Scientist: Which surface of the uncharacterized Rickettsia prowazekii protein RP756 does this antibody Fv cover?

Target: MPIVTVTLNNKSFQLYCNNGDEEKVLSLADKLNDKIAEIKLSSPTASFDLLLVMASLNAQAEIAILTEKLYKNGFQNNNHEEEKFAETLTTIASYLENLARKMEK

Starting Fv: VH: QVQLVQSGAEVKKPGSSVKVSCKASGGAFSGYAYSWVRQAPGQGLEYLGWINVSDGDTKYNEKFKGRVTITADKSTSTAYMELSSLRSEDTAVYYCARGHAGAGSYRLSLPYWGQGTMVTVSS VL: DVVMTQSPLSLPVTLGQPASISCRSSQSIVDDDGDNLLYWFQQRPGQSPRRLIYKASVRDEGVPDRFSGSGSGTDFTLKISRVEAEDVGVYYCMQIFNDIATFGQGTKLEIK

Backbone model:
């Protein structure tokens, strides 16, 4: 399994990923890093741990909103863009769950 | 969403210098490398060089060594490219591009691009 | 310096037909891990370049599966299985071996 190094809030992390998923992991890390930078503007003294918790809660809130939209629009949904976005968020949730497990110990 | 927002078009005389800016709007700046690429009208892409914002390390295409300087200002989240001793053949669109936050070759793989800045060098 | 040579430089294609673009490097661009440090970009008229393929063969997020990359060492190919109107533009290969990128000359794809 290949190792990718990601940088979040100027801290580096080595992550295992499936072969061929390196770019997906890096792209997710970039989006997370951008969210952390945004949160830091409004919470400049927050610890890195708190920044990660806030970013993770934001991601979960977005998943909940998008999941609700999918249920409400299920029989009327002809928008392929929304379907691709939902698949992307599922991928994000999987990578965030793996990251959280690796950080617990 | 992060956007790489570049400075406006410039018209310059031969022998002068130009400095193009690239601001990381709405996203992170530190931890990235920024690359500069140009494209003359009707021509292909030409790589100029890069800066690693974290440590200030730079590398330049030998064709432009001595004329190009790439810098970064963490306080404004802005990367800069300065090209000196301008010639008419330096007329081009200048792009900045951000790599991935990470190590190795991915920081130079250019998934994010600015809108480009037209620089015209004419008498 | 690594020189990247693309062929053809102009590629008129009938809508719905396949297209193939070749890229050759002047030396091997394989890193110590065995990865081909070759990337493909698409530039539609009036737009910034967009990355399509990384490490010679892996599609970026959102790139249609009609695009595929192949090759190793010095010889690389971008294929489009069925060209669509939105595929019009210029395609560039890029290498980043030795920490300085170089581009091929570009291949202009047109519908004819």
């Amino acid at each position: 399994m290949p190792i990718v190094t990601v940088t979040l809030n100027n801290k580096s992390f080595q992550l295992y990923c499936n072969n061929g998923d390196e770019e997906k992991v890096l792209s997710l890390a970039d989006k997370l890093n951008d969210k952390i930078a945004e949160i830091k503007l409004s919470s400049p003294t927050a610890s890195f741990d708190l920044l990660l918790v806030m970013a993770s809660l934001n991601a979960q809130a977005e998943i909940a909103i998008l999941t609700e939209k999918l249920y409400k629009n299920g029989f009327q949904n002809n928008n392929h863009e929304e379907e691709k976005f939902a698949e992307t968020l599922t991928t994000i949730a999987s990578y965030l769950e793996n990251l959280a497990r690796k950080m617990e110990k | 969403q992060v956007q790489l927002v570049q400075s406006g078009a410039e018209v310059k005389k031969p022998g002068s210098s130009v400095k193009v800016s690239c601001k990381a709007s709405g996203g992170a700046f530190s931890g990235y490398a920024y690359s500069w690429v140009r494209q003359a009208p009707g021509q292909g892409l030409e790589y100029l060089g890069w800066i690693n914002v974290s440590d200030g390390d730079t590398k330049y295409n030998e064709k432009f060594k001595g004329r190009v300087t790439i810098t970064a200002d963490k306080s404004t989240s802005t990367a800069y490219m300065e090209l000196s001793s301008l010639r008419s053949e330096d007329t081009a669109v200048y792009y900045c591009a951000r790599g991935h936050a990470g190590a190795g070759s991915y920081r130079l793989s250019l998934p994010y691009w600015g809108q480009g800045t037209m620089v015209t060098v004419s008498s | 310096d690594v020189v990247m040579t693309q062929s053809p430089l102009s590629l008129p294609v009938t809508l719905g037909q396949p297209a193939s673009i070749s890229c050759r490097s002047s030396q091997s661009i394989v890193d110590d891990d065995g990865d081909n440090l070759l990337y493909w970009f698409q530039q539609r008229p009036g737009q910034s370049p967009r990355r399509l393929i990384y490490k010679a063969s892996v599609r970026d997020e959102g790139v249609p599966d009609r695009f595929s990359g192949s090759g190793s060492g010095t010889d690389f190919t971008l294929k489009i299985s069925r060209v669509e109107a939105e595929d019009v533009g210029v395609y560039y290969c890029m290498q980043i071996f030795n920490d300085i990128a170089t581009f091929g000359q570009g291949t202009k794809l047109e519908i004819k």

Colleague: Mainly one helical face, where acidic E22, E23, D30 and D34 flank hydrophobic L26. Target residues have no prefix, while H: and L: mark the binder's heavy and light chains, each numbered sequentially. All structures and binding outcomes here are computed predictions, not measurements. Each variant is compared with the parent sequence, meaning the best design so far.

Scientist: Where does H:A28S + L:V58N stand relative to the start?

Colleague: Behind it in predicted binding. H:A28 originally rests against N33 and hydrogen-bonds to D34 through its backbone, while L:V58 grazes G20. The variant cannot be placed reliably, so contacts offer no explanation.

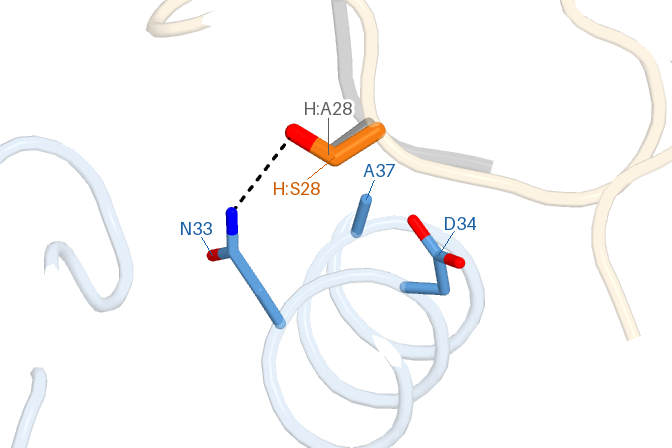
H:A28S near N33, D34 and A37, with the old side chain gray, the new one orange and target residues blue. Only one of the repeated predictions is pictured each time, with dashes for its possible hydrogen bonds; only those that persist from model to model count as bonds in the text.

Scientist: Is H:A103S favourable or unfavourable for binding?

Colleague: Neither; it is predicted to be neutral. Alanine has no stable contact, whereas serine touches L26 and pairs backbones with T5. Despite these additions, the parent sequence stays.

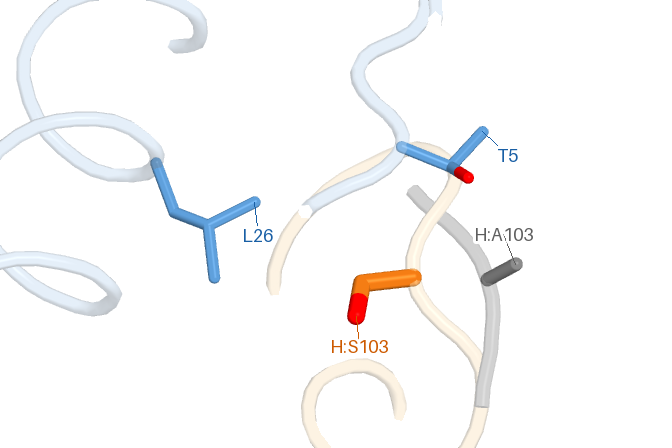
H:A103S with target T5 and L26.

Scientist: Is H:A28N + H:S30D harmful or helpful?

Colleague: Harmful, the prediction suggests. Beforehand, H:A28 contacts N33 and D34, and H:S30 brushes N10 and N33. Afterwards, the binding geometry is too uncertain to interpret.

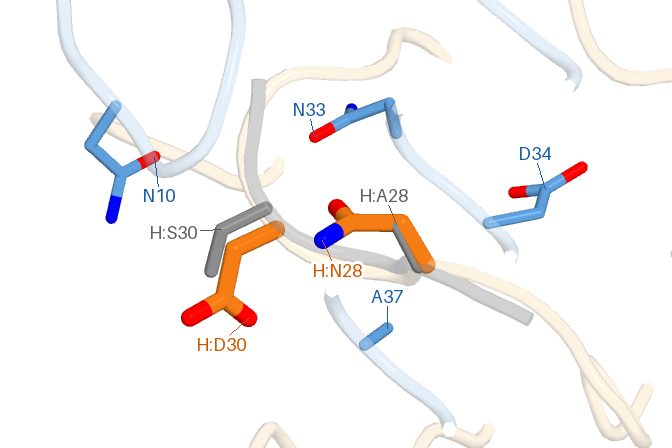
H:A28N + H:S30D with target N10, N33, D34 and A37.

Scientist: Where does H:Y106S + H:L108Y stand?

Colleague: About level with the parent sequence, as modelled, and it is not kept. H:Y106 lies against E22 and L26; serine meets E23 instead. Neither residue at H:108 makes lasting contact. The binder shifts, and H:H100 loses E23.

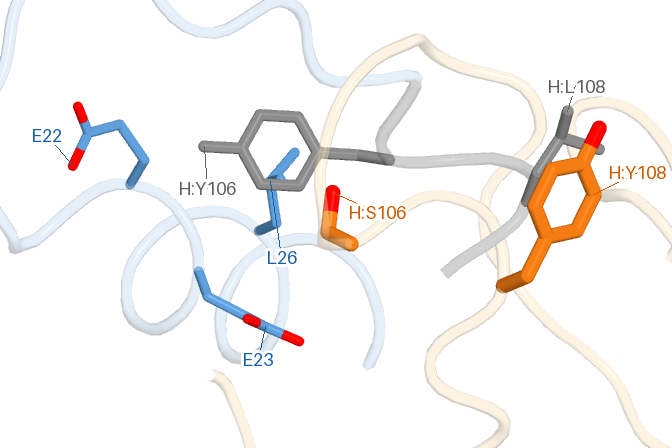
H:Y106S + H:L108Y with target E22, E23 and L26.

Scientist: Is L:D33K + L:D60I favourable or unfavourable?

Colleague: Strongly favourable in the prediction, and it becomes the parent sequence. Neither aspartate has a steady contact, nor does the lysine, but isoleucine settles against E23. L:Y39 gains a hydrogen bond to E23 and L:Y54 bonds to E22, while H:V2 leaves D34. Less negative charge plausibly suits this acidic surface, though neither mutation can be credited alone.

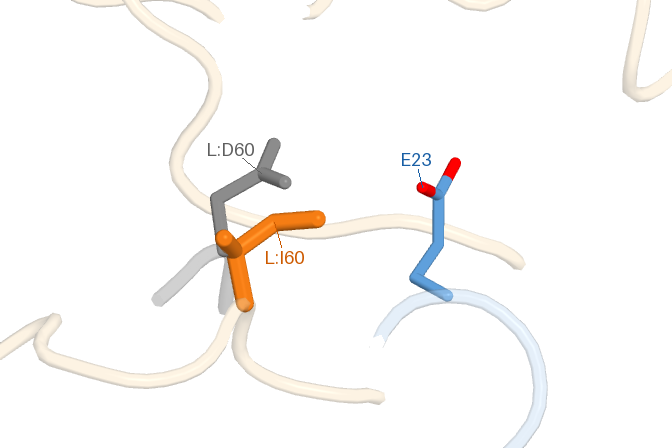
L:D60I with target E23.

Scientist: Does H:A101N + L:E61S harm or help?

Colleague: It is predicted to harm slightly. Asparagine keeps alanine's backbone bond to D30 and adds a bond to the T7 backbone, but serine only skims K24, which L:E61 leans against. Removing an acid beside that lysine may outweigh the gain.

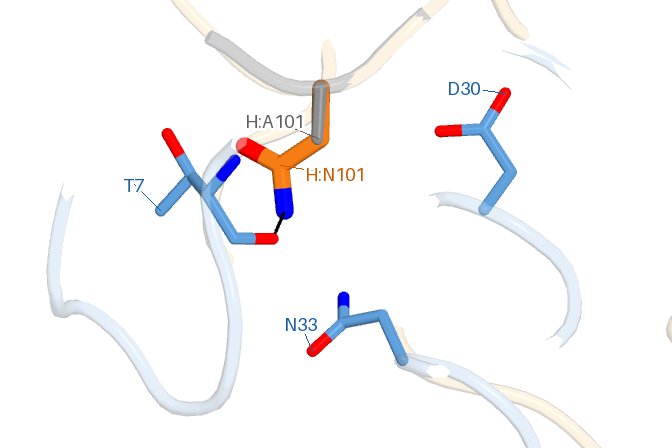
H:A101N with target T7, D30 and N33.

Scientist: How does H:A28S + H:A103S compare with the parent sequence?

Colleague: Slightly behind in computed binding. H:S28 keeps the backbone bond to D34 and adds packing there, while H:S103 loses alanine's faint touch on T5. H:Y32 rearranges its hydrogen bonds and H:Y106 leaves E22, so no single cause stands out.

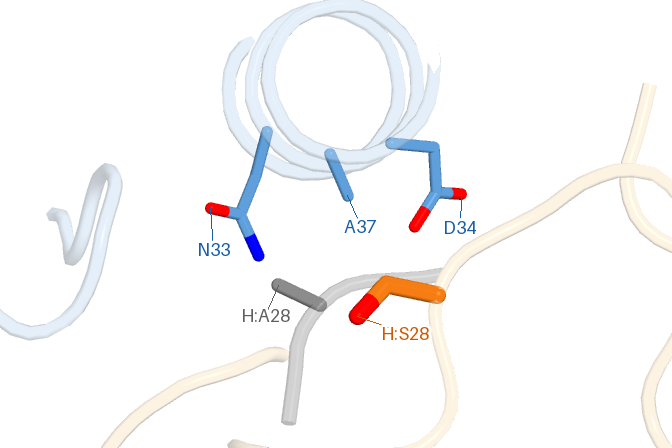
H:A28S with target N33, D34 and A37.

Scientist: Would you call L:V58F favourable or unfavourable?

Colleague: Slightly favourable, by prediction, and it is carried forward. Valine in CDR-L2 reaches only G20, whereas phenylalanine covers N19 too, probably because a flat ring spans more of that loop. L:Y54 also gains contact with G20 and a bond to the D21 backbone.

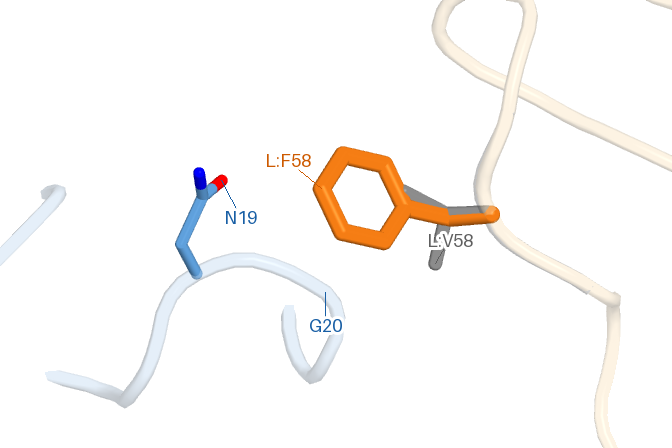
L:V58F with target N19 and G20, the old binder laid onto the new pose.

Scientist: Is H:G31S harmful or helpful?

Colleague: Slightly helpful, as modelled, so it joins the parent sequence. Glycine in CDR-H1 hardly reaches N10; serine, with its small hydroxyl, hydrogen-bonds to N33. Neighbouring H:Y32 trades its bond to the D30 side chain for bonds to that residue's backbone and to D34.

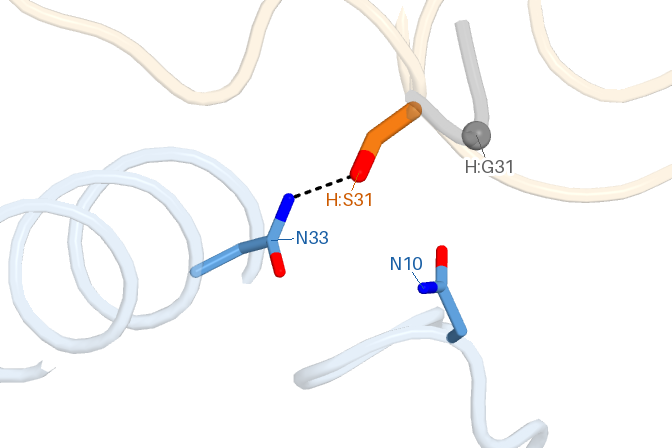
H:G31S with target N10 and N33.

Scientist: Where does H:H100L stand?

Colleague: A little behind in predicted binding. This CDR-H3 histidine hydrogen-bonds to E23 and D30 and lies across L26 and S27. Leucine retains only the L26 contact, as it has no polar group to offer the acids.

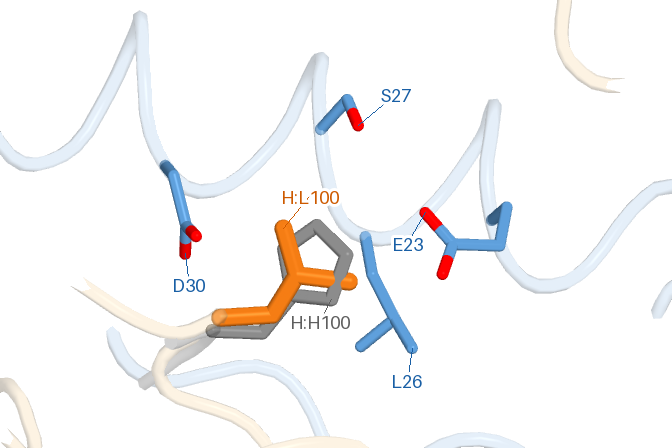
H:H100L with target E23, L26, S27 and D30.

Scientist: Is H:Y106R + L:F58L favourable or unfavourable?

Colleague: Very unfavourable in the prediction. Tyrosine covers E22, E23 and L26; arginine keeps L26 but turns to T5 rather than pairing with the acids. Leucine holds G20 and loses N19, and L:Y39 and L:Y54 each lose a hydrogen bond. Either ring could matter, since they are removed together.

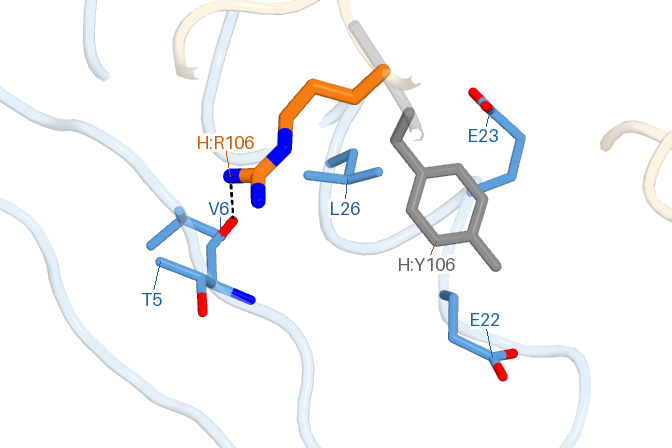
H:Y106R with target T5, V6, E22, E23 and L26.

Scientist: Does H:A28Y + L:Y39K harm or help?

Colleague: It is expected to harm binding. H:Y28 exchanges alanine's backbone bond to D34 for contacts with N9, N33, I36, A37 and K40. L:K39 forms a salt bridge to E23 in place of tyrosine's hydrogen bond and packing. H:Y32 and L:Y54 both lose contacts, which may cost more than the additions return.

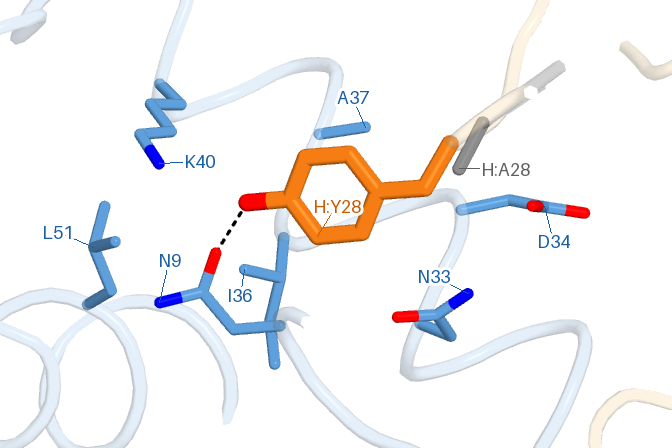
H:A28Y with target N9, N33, D34, I36, A37, K40 and L51.

Scientist: How does L:F58H compare?

Colleague: Roughly level in predicted binding, so phenylalanine stays. Histidine covers N19 and G20 as well, suggesting that a flat ring matters more here than hydrophobicity.

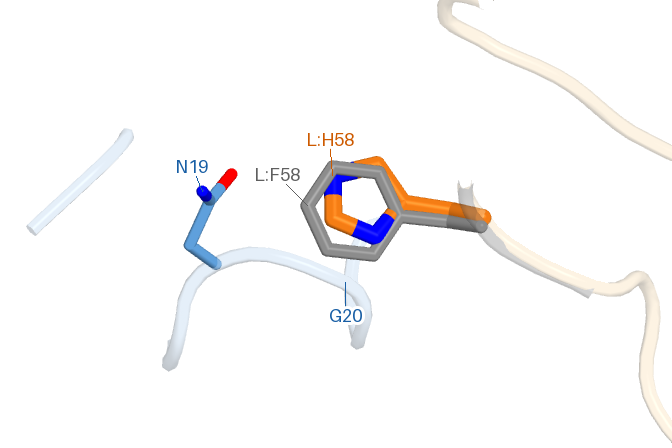
L:F58H with target N19 and G20.

Scientist: Is H:A28N alone favourable or unfavourable?

Colleague: Neither; it looks neutral in the prediction and is not kept. Asparagine adds a touch on A37 and preserves the D34 bond, which comes from the binder's backbone.

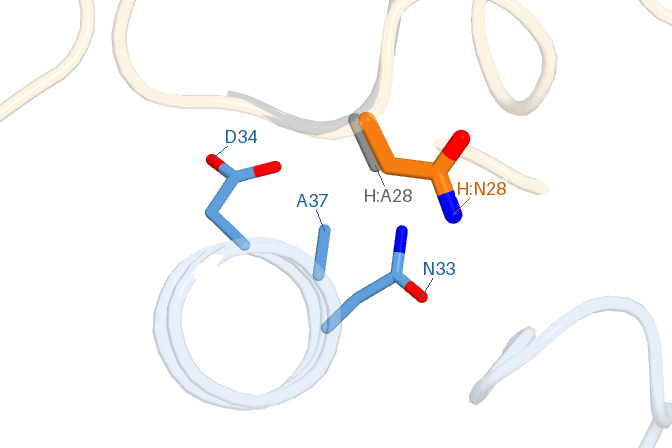
H:A28N with target N33, D34 and A37.

Scientist: Is H:H100K + H:S109N harmful or helpful?

Colleague: Very harmful, as computed. Lysine forms a salt bridge with D30 but gives up histidine's contacts with E23, L26 and S27. Asparagine bonds to E23 just as serine does. Nearby, H:A101 loses its backbone bond to D30.

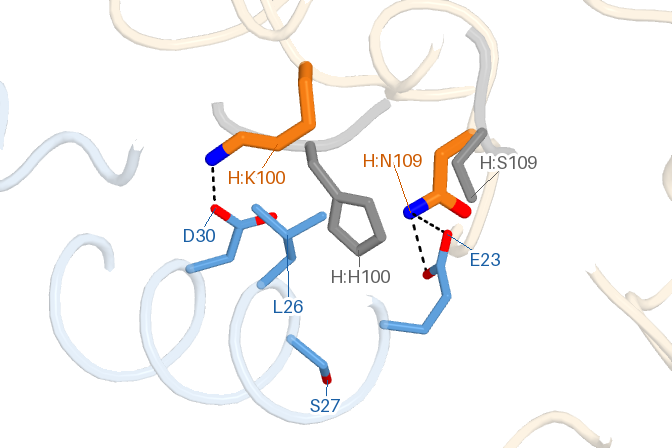
H:H100K + H:S109N with target E23, L26, S27 and D30.

Scientist: Where does H:H100K stand by itself?

Colleague: Far behind the parent sequence in predicted binding, so this mutation suffices for a large drop. Lysine replaces histidine's hydrogen bonds with salt bridges to E23 and D30 and still touches L26, but loses the other packing. H:S31 lets go of N33, and H:Y32 loses its bond to D34. Since leucine costs much less, a long, charged side chain may disturb the fit beyond the mere loss of the ring.

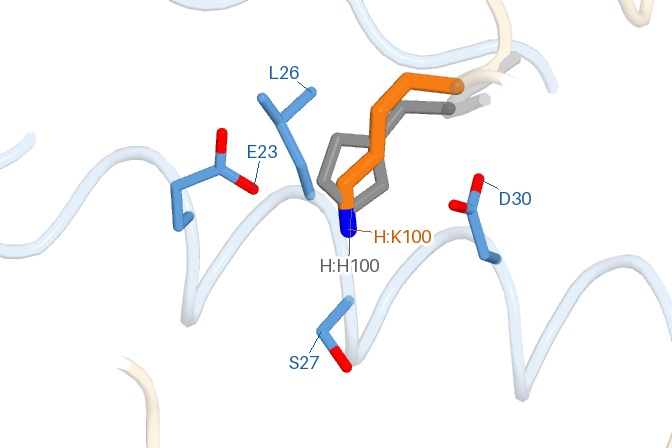
H:H100K with target E23, L26, S27 and D30.

Scientist: Which design is best overall?

Colleague: The one carrying H:G31S + L:D33K + L:V58F + L:D60I. It is predicted to bind far better than the start, with a confidently modelled interface.

Its sequence is: VH: QVQLVQSGAEVKKPGSSVKVSCKASGGAFSSYAYSWVRQAPGQGLEYLGWINVSDGDTKYNEKFKGRVTITADKSTSTAYMELSSLRSEDTAVYYCARGHAGAGSYRLSLPYWGQGTMVTVSS VL: DVVMTQSPLSLPVTLGQPASISCRSSQSIVDDKGDNLLYWFQQRPGQSPRRLIYKASFRIEGVPDRFSGSGSGTDFTLKISRVEAEDVGVYYCMQIFNDIATFGQGTKLEIK

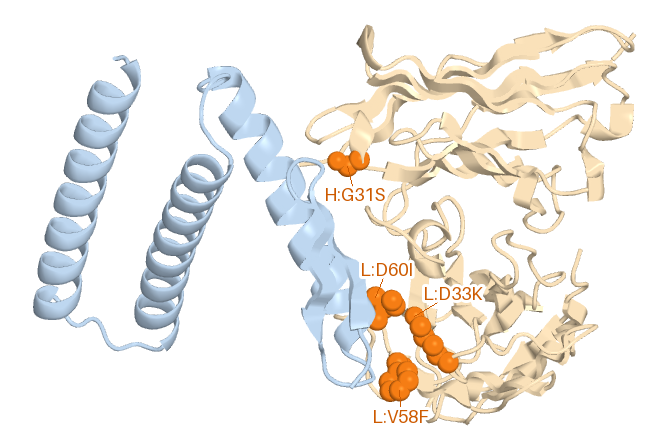
The final complex, with the target pale blue, the binder pale orange and side chains that differ from the start as orange spheres.

Scientist: What does this target want from a binder?

Colleague: The predictions favour rings and hydrogen-bond donors along the acidic helix. Histidine at H:100 spans E23 to D30, with tyrosine at H:106 over E22, E23 and L26. L:Y39, L:R51, L:Y54 and H:S109 surround E23, and L:K55 pairs with E22. Further along, H:Y32 and H:R98 hold D34, and a small hydroxyl at H:31 reaches N33. The backbones of H:A28, H:A101 and H:G102 bond to D34, D30 and T7 respectively.

They also favour a flat ring at L:58 over N19 and G20, and lysine at L:33 together with isoleucine at L:60 in place of aspartates. They disfavour lysine at H:100, leucine there more mildly, and the paired mutations that swap an interface tyrosine for arginine or lysine. Even on this acidic surface, an added salt bridge or a wider footprint does not ensure better predicted binding.